The target is the tail tube GTA-gp10-like protein of Defluviimonas denitrificans.

Target sequence: MASFFREIMIAWKGVDYPVTASMRLLQRIESRGISLPSMVTNILRGEAQTSHMAYALWVLLVSAGADGVTEEEIYAVLMGASPEEIGPLRDGLILALSPAEIDGKKTDASD

Starting antibody Fv, with heavy (HC) and light (LC) chains each numbered sequentially: VH: QVQLVESGGGLVKPGGSLRLSCVSSGFTIENVIMSWVRQAPGGGLEWVANIIVVLDETYYVDSVKGRFTSSRDNTKNSLFLQLNSLRAEDTGIYYCTRIGEFSDNWGQGTLVTVSS VL: DVVLTQSPLSLPVILGQPASISCRSSQSLLSSNGDTMLNWFQQRPGQSPRRLIYKASNRDSGVPERFSGSGSGTDFTLEISRVEAEDVGIYYCMQYLDFRYTFGQGTKVEIK

Structure prediction before any mutation:
Amino acid sequence: MASFFREIMIAWKGVDYPVTASMRLLQRIESRGISLPSMVTNILRGEAQTSHMAYALWVLLVSAGADGVTEEEIYAVLMGASPEEIGPLRDGLILALSPAEIDGKKTDASD
Amino acid sequence: QVQLVESGGGLVKPGGSLRLSCVSSGFTIENVIMSWVRQAPGGGLEWVANIIVVLDETYYVDSVKGRFTSSRDNTKNSLFLQLNSLRAEDTGIYYCTRIGEFSDNWGQGTLVTVSS
Amino acid sequence: DVVLTQSPLSLPVILGQPASISCRSSQSLLSSNGDTMLNWFQQRPGQSPRRLIYKASNRDSGVPERFSGSGSGTDFTLEISRVEAEDVGIYYCMQYLDFRYTFGQGTKVEIK
């Protein structure tokens, strides 16, 4: 396994951007006080703060070459969008921030 | 549009095994928490397992730990639950479900009967 | 594990009248992010369950306005403002404070 992070496509305004997280990008997201393990689980549970999602998406999209996109623009889409419009952004963010397949740890096997 | 279809239930003797399947469409199972929920005849709902595919994590109710094991096939968008060492109290309808942020989806259920 | 206790377990109702179901949790269901991690489900006879309320007070899409959820901490209530014949079934509260869920025992709603 040469890479911890997967490469995925995130669609923004009809354009697919190839996104691969890196330690530098993750540290930038974390500088806002966002816990990355918690972010994925919070998104899955419907607890993620819209501002955190917008910032993380902004960092990733800009790194993938999305010129002119702003954090505020992404926030506005997330706040005003229907579930159908939010879904692809949410799904892309989950996958982009999740580790690539690594031999798993057992969470409940130790009883 | 979202569909969950369970299968694999049946009649088995105590100590036997069954493998339940849940075939999903309309969403990708990697992007949600998938759950198994069962209901004994005339009884209430009981949570059995949660599977977080993207994190490769599973959680089980204590009464089934060591006997039930979840697996998946992402290429078929399918989830599986292997039921081993079955007991009479495992009898019930087993639902595959996605209890999501904005909506929930449940299959029709598959009946497991454990009887001597 | 978190224990959810519903009351009553059997609720005979009169059409057009209000109905109320209680759910009490053995511990607070408030998450560290400020959300209340409690859902309400309805199971009509012969059908799979369906969610009515999420995060204690939010109605799912397509759920009639006569259903409302309230409460915080450990005490929660599902209300039906005007019971209709289609509301017959069993109602469950469910907690999802972490990745191990639990259901209440269920409340069977029947027309008198």
């Amino acid at each position: 396994m040469a890479s911890f992070f997967r490469e995925i496509m995130i669609a923004w305004k009809g354009v697919d951007y190839p996104v691969t997280a890196s330690m530098r990008l993750l540290q930038r997201i974390e500088s806002r006080g966002i816990s990355l393990p918690s972010m994925v689980t919070n998104i899955l549970r419907g607890e993620a703060q819209t501002s955190h999602m917008a910032y993380a998406l902004w960092v990733l999209l800009v790194s993938a070459g999305a010129d002119g996109v702003t954090e505020e623009e992404i926030y506005a889409v997330l706040m005003g969008a229907s579930p159908e419009e939010i879904g692809p952004l949410r799904d892309g963010l989950i996958l982009a921030l999740s580790p690539a397949e690594i031999d798993g740890k057992k969470t409940d096997a130790s009883d | 549009q979202v569909q969950l279809v369970e299968s694999g239930g049946g009649l088995v003797k105590p100590g036997g095994s069954l493998r339940l399947s849940c075939v999903s469409s309309g969403f990708t199972i990697e992007n949600v928490i998938m759950s198994w929920v069962r209901q004994a005849p005339g009884g209430g709902l009981e949570w059995v397992a949660n599977i977080i595919v993207v994190l490769d994590e599973t959680y089980y109710v204590d009464s089934v730990k060591g006997r039930f094991t979840s697996s998946r096939d992402n290429t078929k968008n399918s989830l599986f639950l292997q039921l081993n060492s079955l007991r009479a109290e495992d009898t019930g309808i087993y639902y595959c479900t996605r209890i999501g942020e904005f909506s929930d989806n449940w299959g029709q259920g598959t009946l497991v009967t454990v009887s001597s | 594990d978190v224990v959810l206790t519903q009351s009553p377990l059997s609720l005979p109702v009169i059409l057009g009248q209000p109905a109320s179901i209680s759910c009490r949790s053995s511990q607070s269901l408030l998450s560290s992010n400020g959300d209340t991690m409690l859902n309400w489900f309805q199971q009509r006879p012969g059908q799979s369950p369906r969610r009515l309320i999420y995060k204690a007070s939010n109605r799912d899409s397509g759920v009639p306005e006569r259903f409302s959820g309230s409460g915080s901490g450990t005490d929660f209530t599902l209300e039906i403002s005007r019971v209709e014949a289609e509301d017959v079934g069993i109602y469950y509260c469910m907690q999802y404070l972490d990745f191990r869920y639990t259901f209440g025992q269920g409340t069977k709603v029947e027309i008198k």

The structures and binding effects described here, however plausible, are computed rather than measured.

The first round combines HC L55A, Y59M and F102V, and the prediction is, in short, far worse. Originally, HC Leu55 grazes target Val40 and Thr41, HC Phe102 rests against target Pro83, and HC Tyr59 has no lasting partner. The variant cannot be placed reliably on the target. Lost hydrophobic bulk may be responsible, but no single replacement can be blamed.

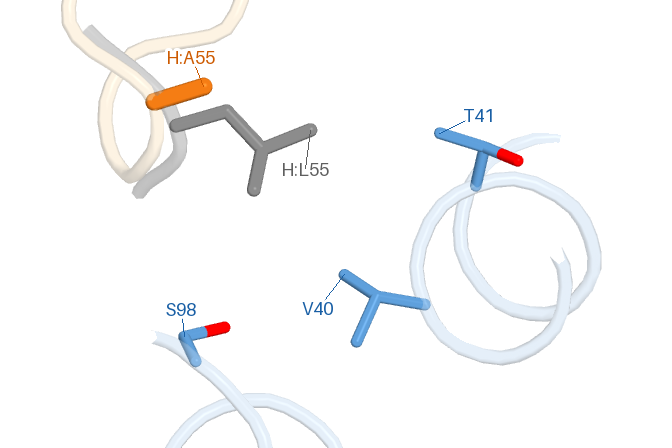
HC L55A laid onto the earlier pose near target Val40, Thr41 and Ser98, with the old side chain gray, the new one orange and target residues blue. In every panel, a dashed line is a polar contact in that particular model; the discussion ignores those that don't recur across predictions.

For HC E30I with F102D, the call is that predicted binding rises. The pose shifts, and HC position 30 trades a salt bridge with target Arg6 for packing against target Asp103. HC position 102 gives up target Pro83 without finding a steady substitute. The new packing may help, although the replacements are not tested separately. Both enter the working design.

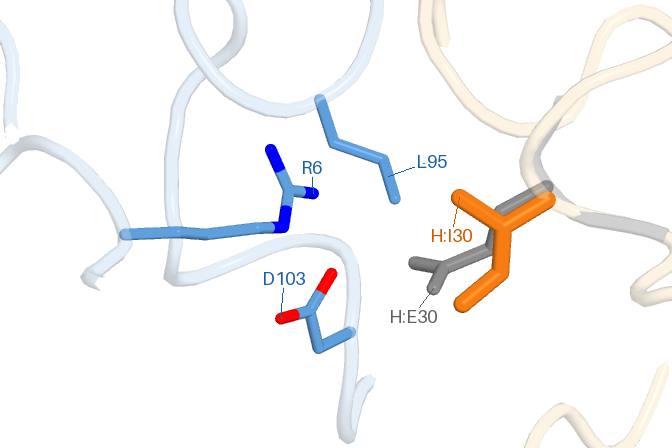
HC E30I with target Arg6, Leu95 and Asp103, the earlier binder laid onto the variant's pose.

When LC N33D is made in this binder, modelled binding falls sharply. LC Asn33 hydrogen-bonds to target Asn42, whereas the aspartate variant has no dependable pose. Aspartate lacks the amide's hydrogen-bond donor and adds negative charge near target Glu47, either of which could be costly in this arrangement. The asparagine stays.

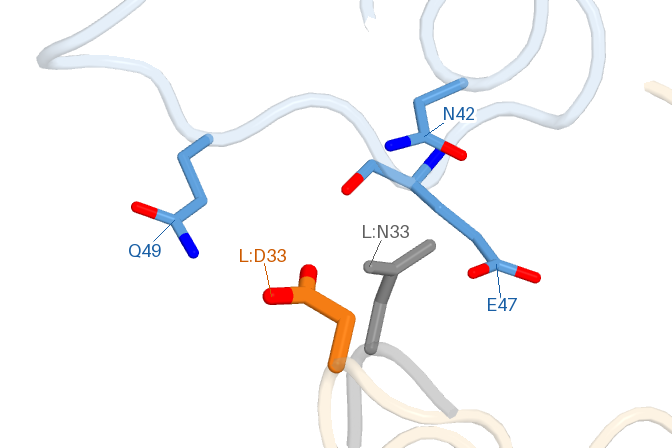
LC N33D with target Asn42, Glu47 and Gln49.

Carrying LC S31Y and Y96F, the modelled complex appears less stable than that of the working design. LC Ser31 hydrogen-bonds to target Glu47; tyrosine instead lies against that residue and bonds to target Asn42. LC position 96 goes from brushing target Arg45 to bonding with it through the backbone, and HC Asn74 gains contact with target Asp103. These contacts do not readily explain the decline, and the pair is dropped.

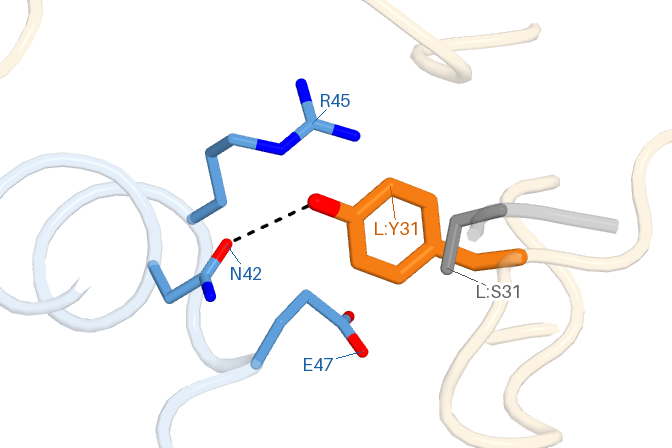
LC S31Y with target Asn42, Arg45 and Glu47.

The next round joins HC I30E and L55D with LC D98G; the computed verdict is strongly detrimental. Beforehand, HC Ile30 meets target Asp103, HC Leu55 packs against target Leu44, and LC Asp98 skims target Arg45. No credible pose emerges afterwards. Placing one carboxylate beside an acidic residue and another beside a leucine is plausibly unfavorable, though glycine may also loosen its loop. None is retained.

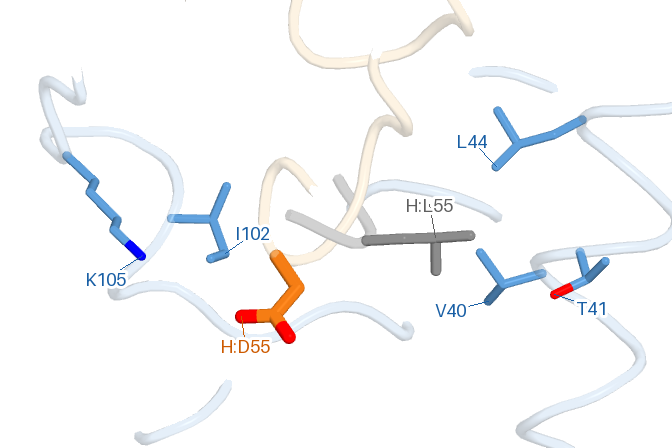
HC L55D laid onto the earlier pose, with target Val40, Thr41, Leu44, Ile102 and Lys105.

The variant with HC E101Q, LC D98G and LC F99Y is predicted to bind the target less well. HC position 101 remains peripheral, its faint contacts moving from target Arg45 and Gly46 to Leu44 and Arg45. LC Gly98 turns a light touch on target Arg45 into a backbone hydrogen bond, while LC Tyr99 keeps the ring's packing against target Thr41 and Arg45 and adds a bond to the threonine. LC Asp35 leaves target Glu47, losing both packing and a like-charge approach. This mixed picture offers no clear cause, and the variant is set aside.

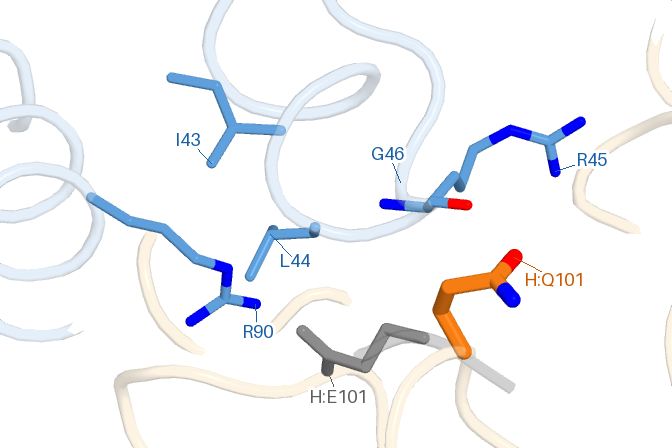
HC E101Q with target Ile43, Leu44, Arg45, Gly46 and Arg90.

For LC D98Q with F99Q, the prediction is, in a word, worse. LC position 98 still only grazes target Arg45, but LC Gln99 scarcely reaches target Thr41 and Arg45, which phenylalanine covers. Elsewhere, HC Leu55 gains target Val40 and LC Asp35 loses its packing against target Glu47. A flexible polar chain is probably a poor substitute for the flat ring, although that replacement is not isolated. Neither is kept.

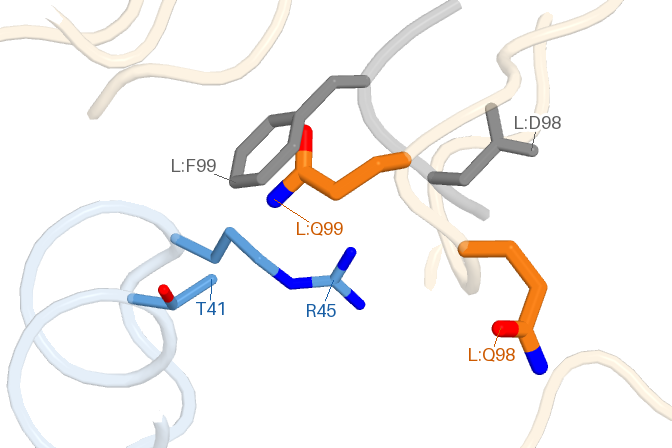
LC F99Q and D98Q with target Thr41 and Arg45.

The call for HC N31Y with V32I is a steep drop in predicted binding. HC Asn31 sits against target Asp91 and Leu95, with a backbone hydrogen bond to target Arg90, and HC Val32 lightly touches target Leu44. The variant yields no trustworthy pose and is discarded. Both side chains grow, which suggests crowding against the target's helices.

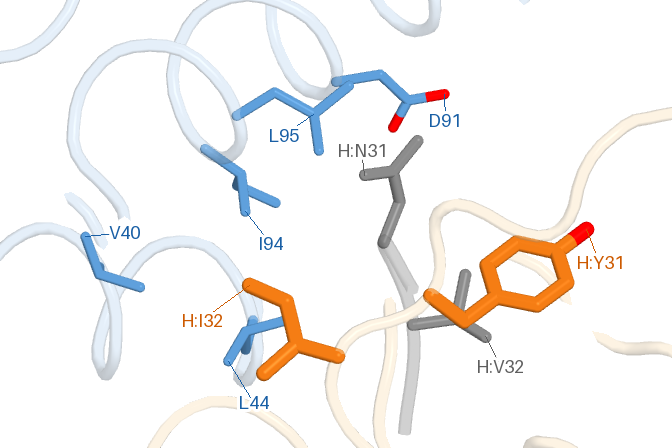
HC N31Y and V32I laid onto the earlier pose, with target Val40, Leu44, Asp91, Ile94 and Leu95.

If HC N31A is made alone, predicted binding goes up greatly. Alanine forgoes the bond to target Arg90, keeps target Asp91 and Leu95, and adds target Ile94. HC Thr28 now meets target Leu95, HC Ile30 reaches target Ile102, and HC Asn74 pairs backbones with target Lys105. Target Glu47 loses its hydrogen bond with LC Ser31 and its like-charge contact with LC Asp35. A small nonpolar side chain seems to let the loop settle against the helix, consistent with the preceding tyrosine result. HC Ala31 joins the working design.

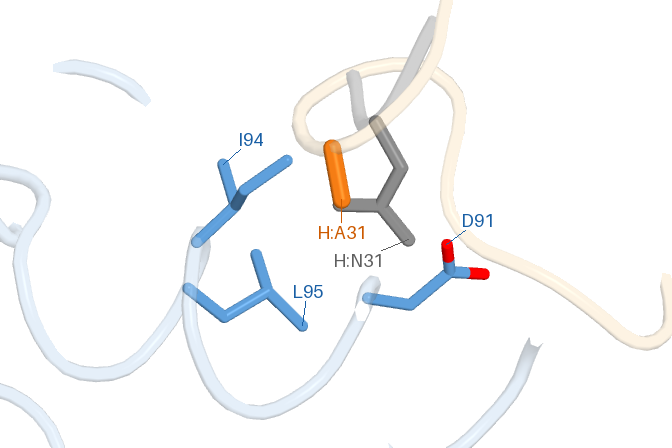
HC N31A with target Asp91, Ile94 and Leu95.

With HC S103Y, LC N33D and LC M37Q, the modelled complex appears more stable, and all three are carried forward. HC Ser103 has no steady partner, but tyrosine lies against target Gly87 and Asp91, hydrogen-bonding to the glycine backbone and to the aspartate. LC position 37 exchanges packing against target Gly46 for a bond to the backbone of target Arg45. HC Ile52 and Glu101 gain target Leu44 and Gly46, respectively.

LC position 33 keeps touching target Glu47 but loses its bonds to the backbone of target Gly46 and Ala48. The aspartate, very damaging alone earlier, may be tolerated because its surroundings have changed, or its companions may outweigh its cost.

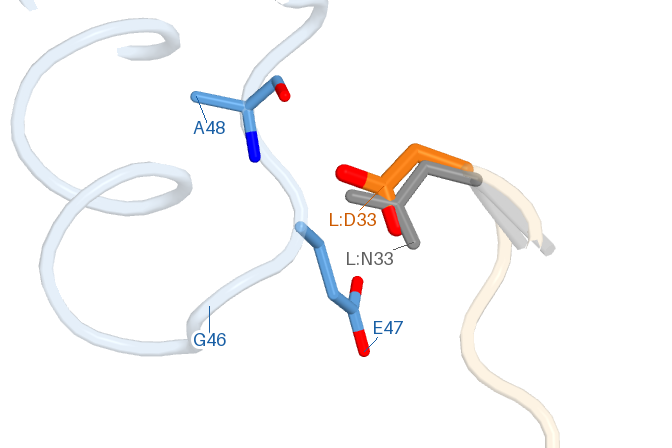
LC N33D with target Gly46, Glu47 and Ala48.

LC K55R is assessed next, and the computed verdict is inconsequential. The lysine lies near the similarly charged target Arg90, whereas arginine makes no persistent contact; HC Ser71 also picks up target Thr107. The replacement conserves the positive charge and finds no partner, which may explain the indifference. The lysine remains.

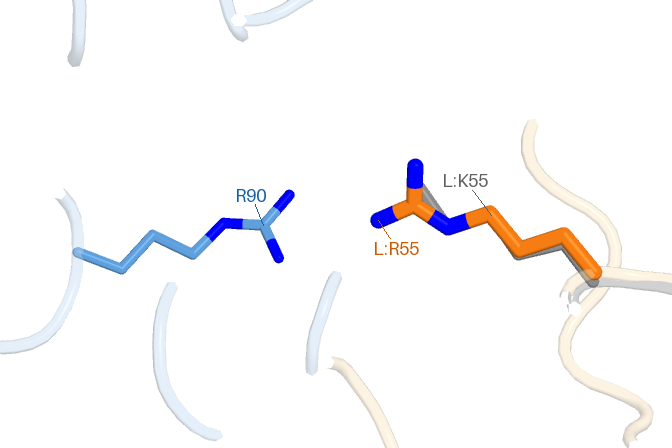
LC K55R with target Arg90.

The HC V32R variant is expected to bind about as well as the working design. Valine only brushes target Leu44 and Asp91. Arginine forms a salt bridge with target Asp91 and bonds to the backbone of target Gly87, but approaches the positive target Arg90. Meanwhile, HC Arg98 loses its own bridge to target Asp91, and HC Ala31 and Asp102 lose packing against target Ile94 and Arg90, respectively. Gains and losses apparently cancel, and valine is retained.

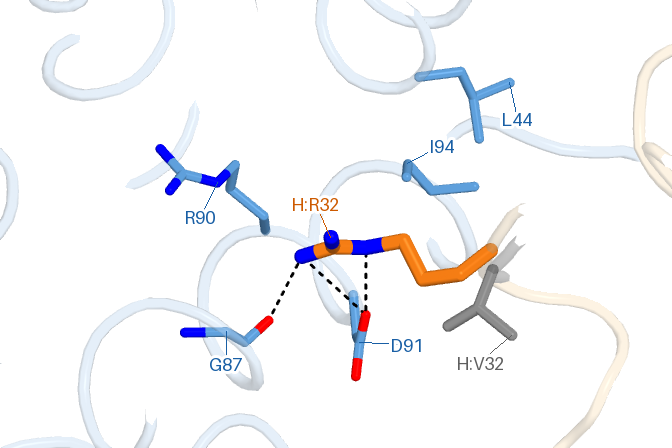
HC V32R with target Leu44, Gly87, Arg90, Asp91 and Ile94.

One word sums up the predicted effect of LC S31G with D33S: neutral. Glycine gives up most of LC Ser31's packing against target Glu47. LC Ser33 preserves the aspartate's contact with that glutamate and adds a bond to the backbone of target Gly46, while LC Asp98 loses a salt bridge with target Arg45. Small residues seem acceptable here, but the working design is unchanged.

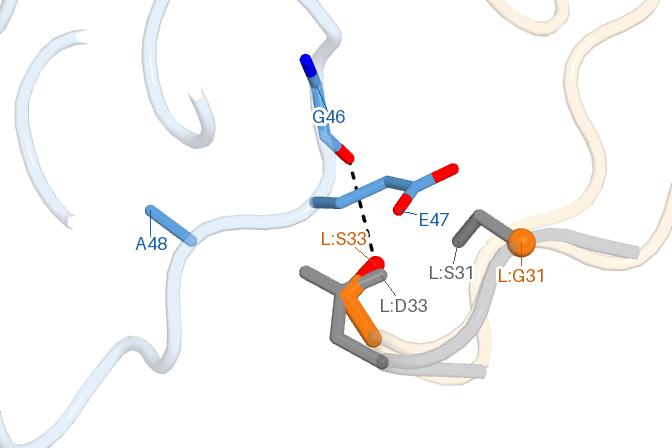
LC D33S and S31G with target Gly46, Glu47 and Ala48.

For HC Y103F, the call is that modelled binding is down. The ring still rests on target Gly87 and now meets target Arg90 instead of Asp91, but both hydrogen bonds disappear, as does the contact between HC Ile52 and target Leu44. Because only the hydroxyl is removed, this round suggests that its bonds contribute something the ring cannot supply. Tyrosine stays.

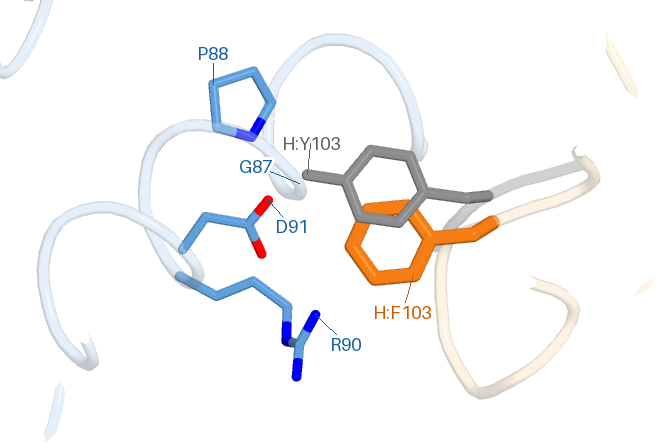
HC Y103F with target Gly87, Pro88, Arg90 and Asp91.

When HC I30F, HC I33F and LC S32Y are introduced together, predicted binding falls steeply. In the working design, HC Ile30 nestles among target Leu95, Ile102 and Asp103, HC Ile33 contacts target Leu44, and LC Ser32 hydrogen-bonds to target Glu47. The variant has no reliable placement and is dropped. Three new aromatic rings may overfill the interface, though their separate effects are unknown.

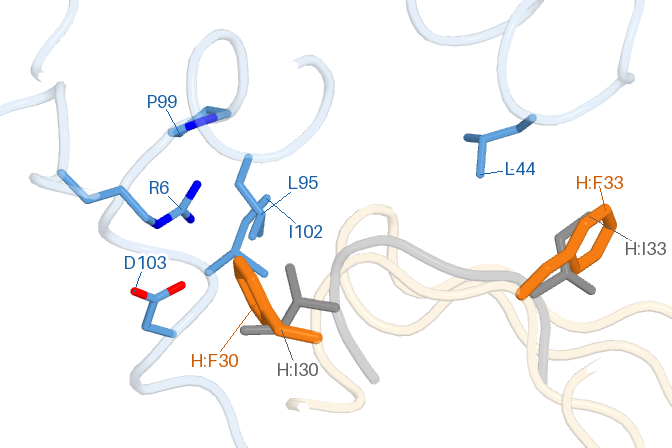
HC I30F and I33F laid onto the earlier pose, with target Arg6, Leu44, Leu95, Pro99, Ile102 and Asp103.

The best design overall comes from the tenth round and carries HC E30I, N31A, F102D and S103Y with LC N33D and M37Q. Its interface is confidently modelled, and it is predicted to bind far better than the starting antibody.

Final sequence: VH: QVQLVESGGGLVKPGGSLRLSCVSSGFTIIAVIMSWVRQAPGGGLEWVANIIVVLDETYYVDSVKGRFTSSRDNTKNSLFLQLNSLRAEDTGIYYCTRIGEDYDNWGQGTLVTVSS VL: DVVLTQSPLSLPVILGQPASISCRSSQSLLSSDGDTQLNWFQQRPGQSPRRLIYKASNRDSGVPERFSGSGSGTDFTLEISRVEAEDVGIYYCMQYLDFRYTFGQGTKVEIK

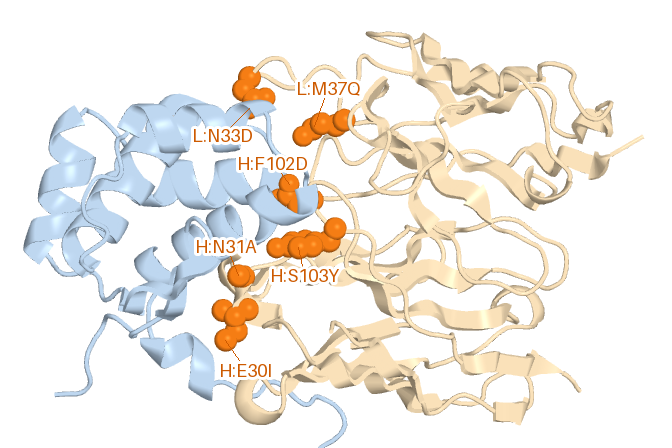
The whole final complex, with the target pale blue, the binder pale orange and side chains that differ from the start as orange spheres.

Against this target, the predictions favor compact nonpolar side chains facing target Ile94, Leu95 and Ile102: alanine at HC 31, the clearest single gain, and isoleucine at HC 30. Target Leu44 is covered by the aliphatic HC Ile33, Ile52 and Leu55, and by the ring of LC Phe99, which also spans target Thr41 and Arg45. The HC framework at positions 71 to 75 lies along target residues 102 to 108, partly through backbone bonds.

At the polar sites, the predictions favor tyrosine at HC 103, with its hydroxyl available to target Gly87 and Asp91. The preferred model also matches charges, setting HC Arg98 against target Asp91, HC Glu101 and Asp102 against target Arg90, and LC Asp98 against target Arg45, with small residues at LC 31 to 33 around target Glu47. A second arginine for target Asp91 brings no predicted benefit.

The changes to avoid, mostly inferred from combined replacements, are aromatic bulk at HC 30, 31 and 33 or LC 31 and 32, acidic residues at HC 30 and 55, and loss of the ring at LC 99. Aspartate at LC 33 depends on context and should not be assumed helpful on its own.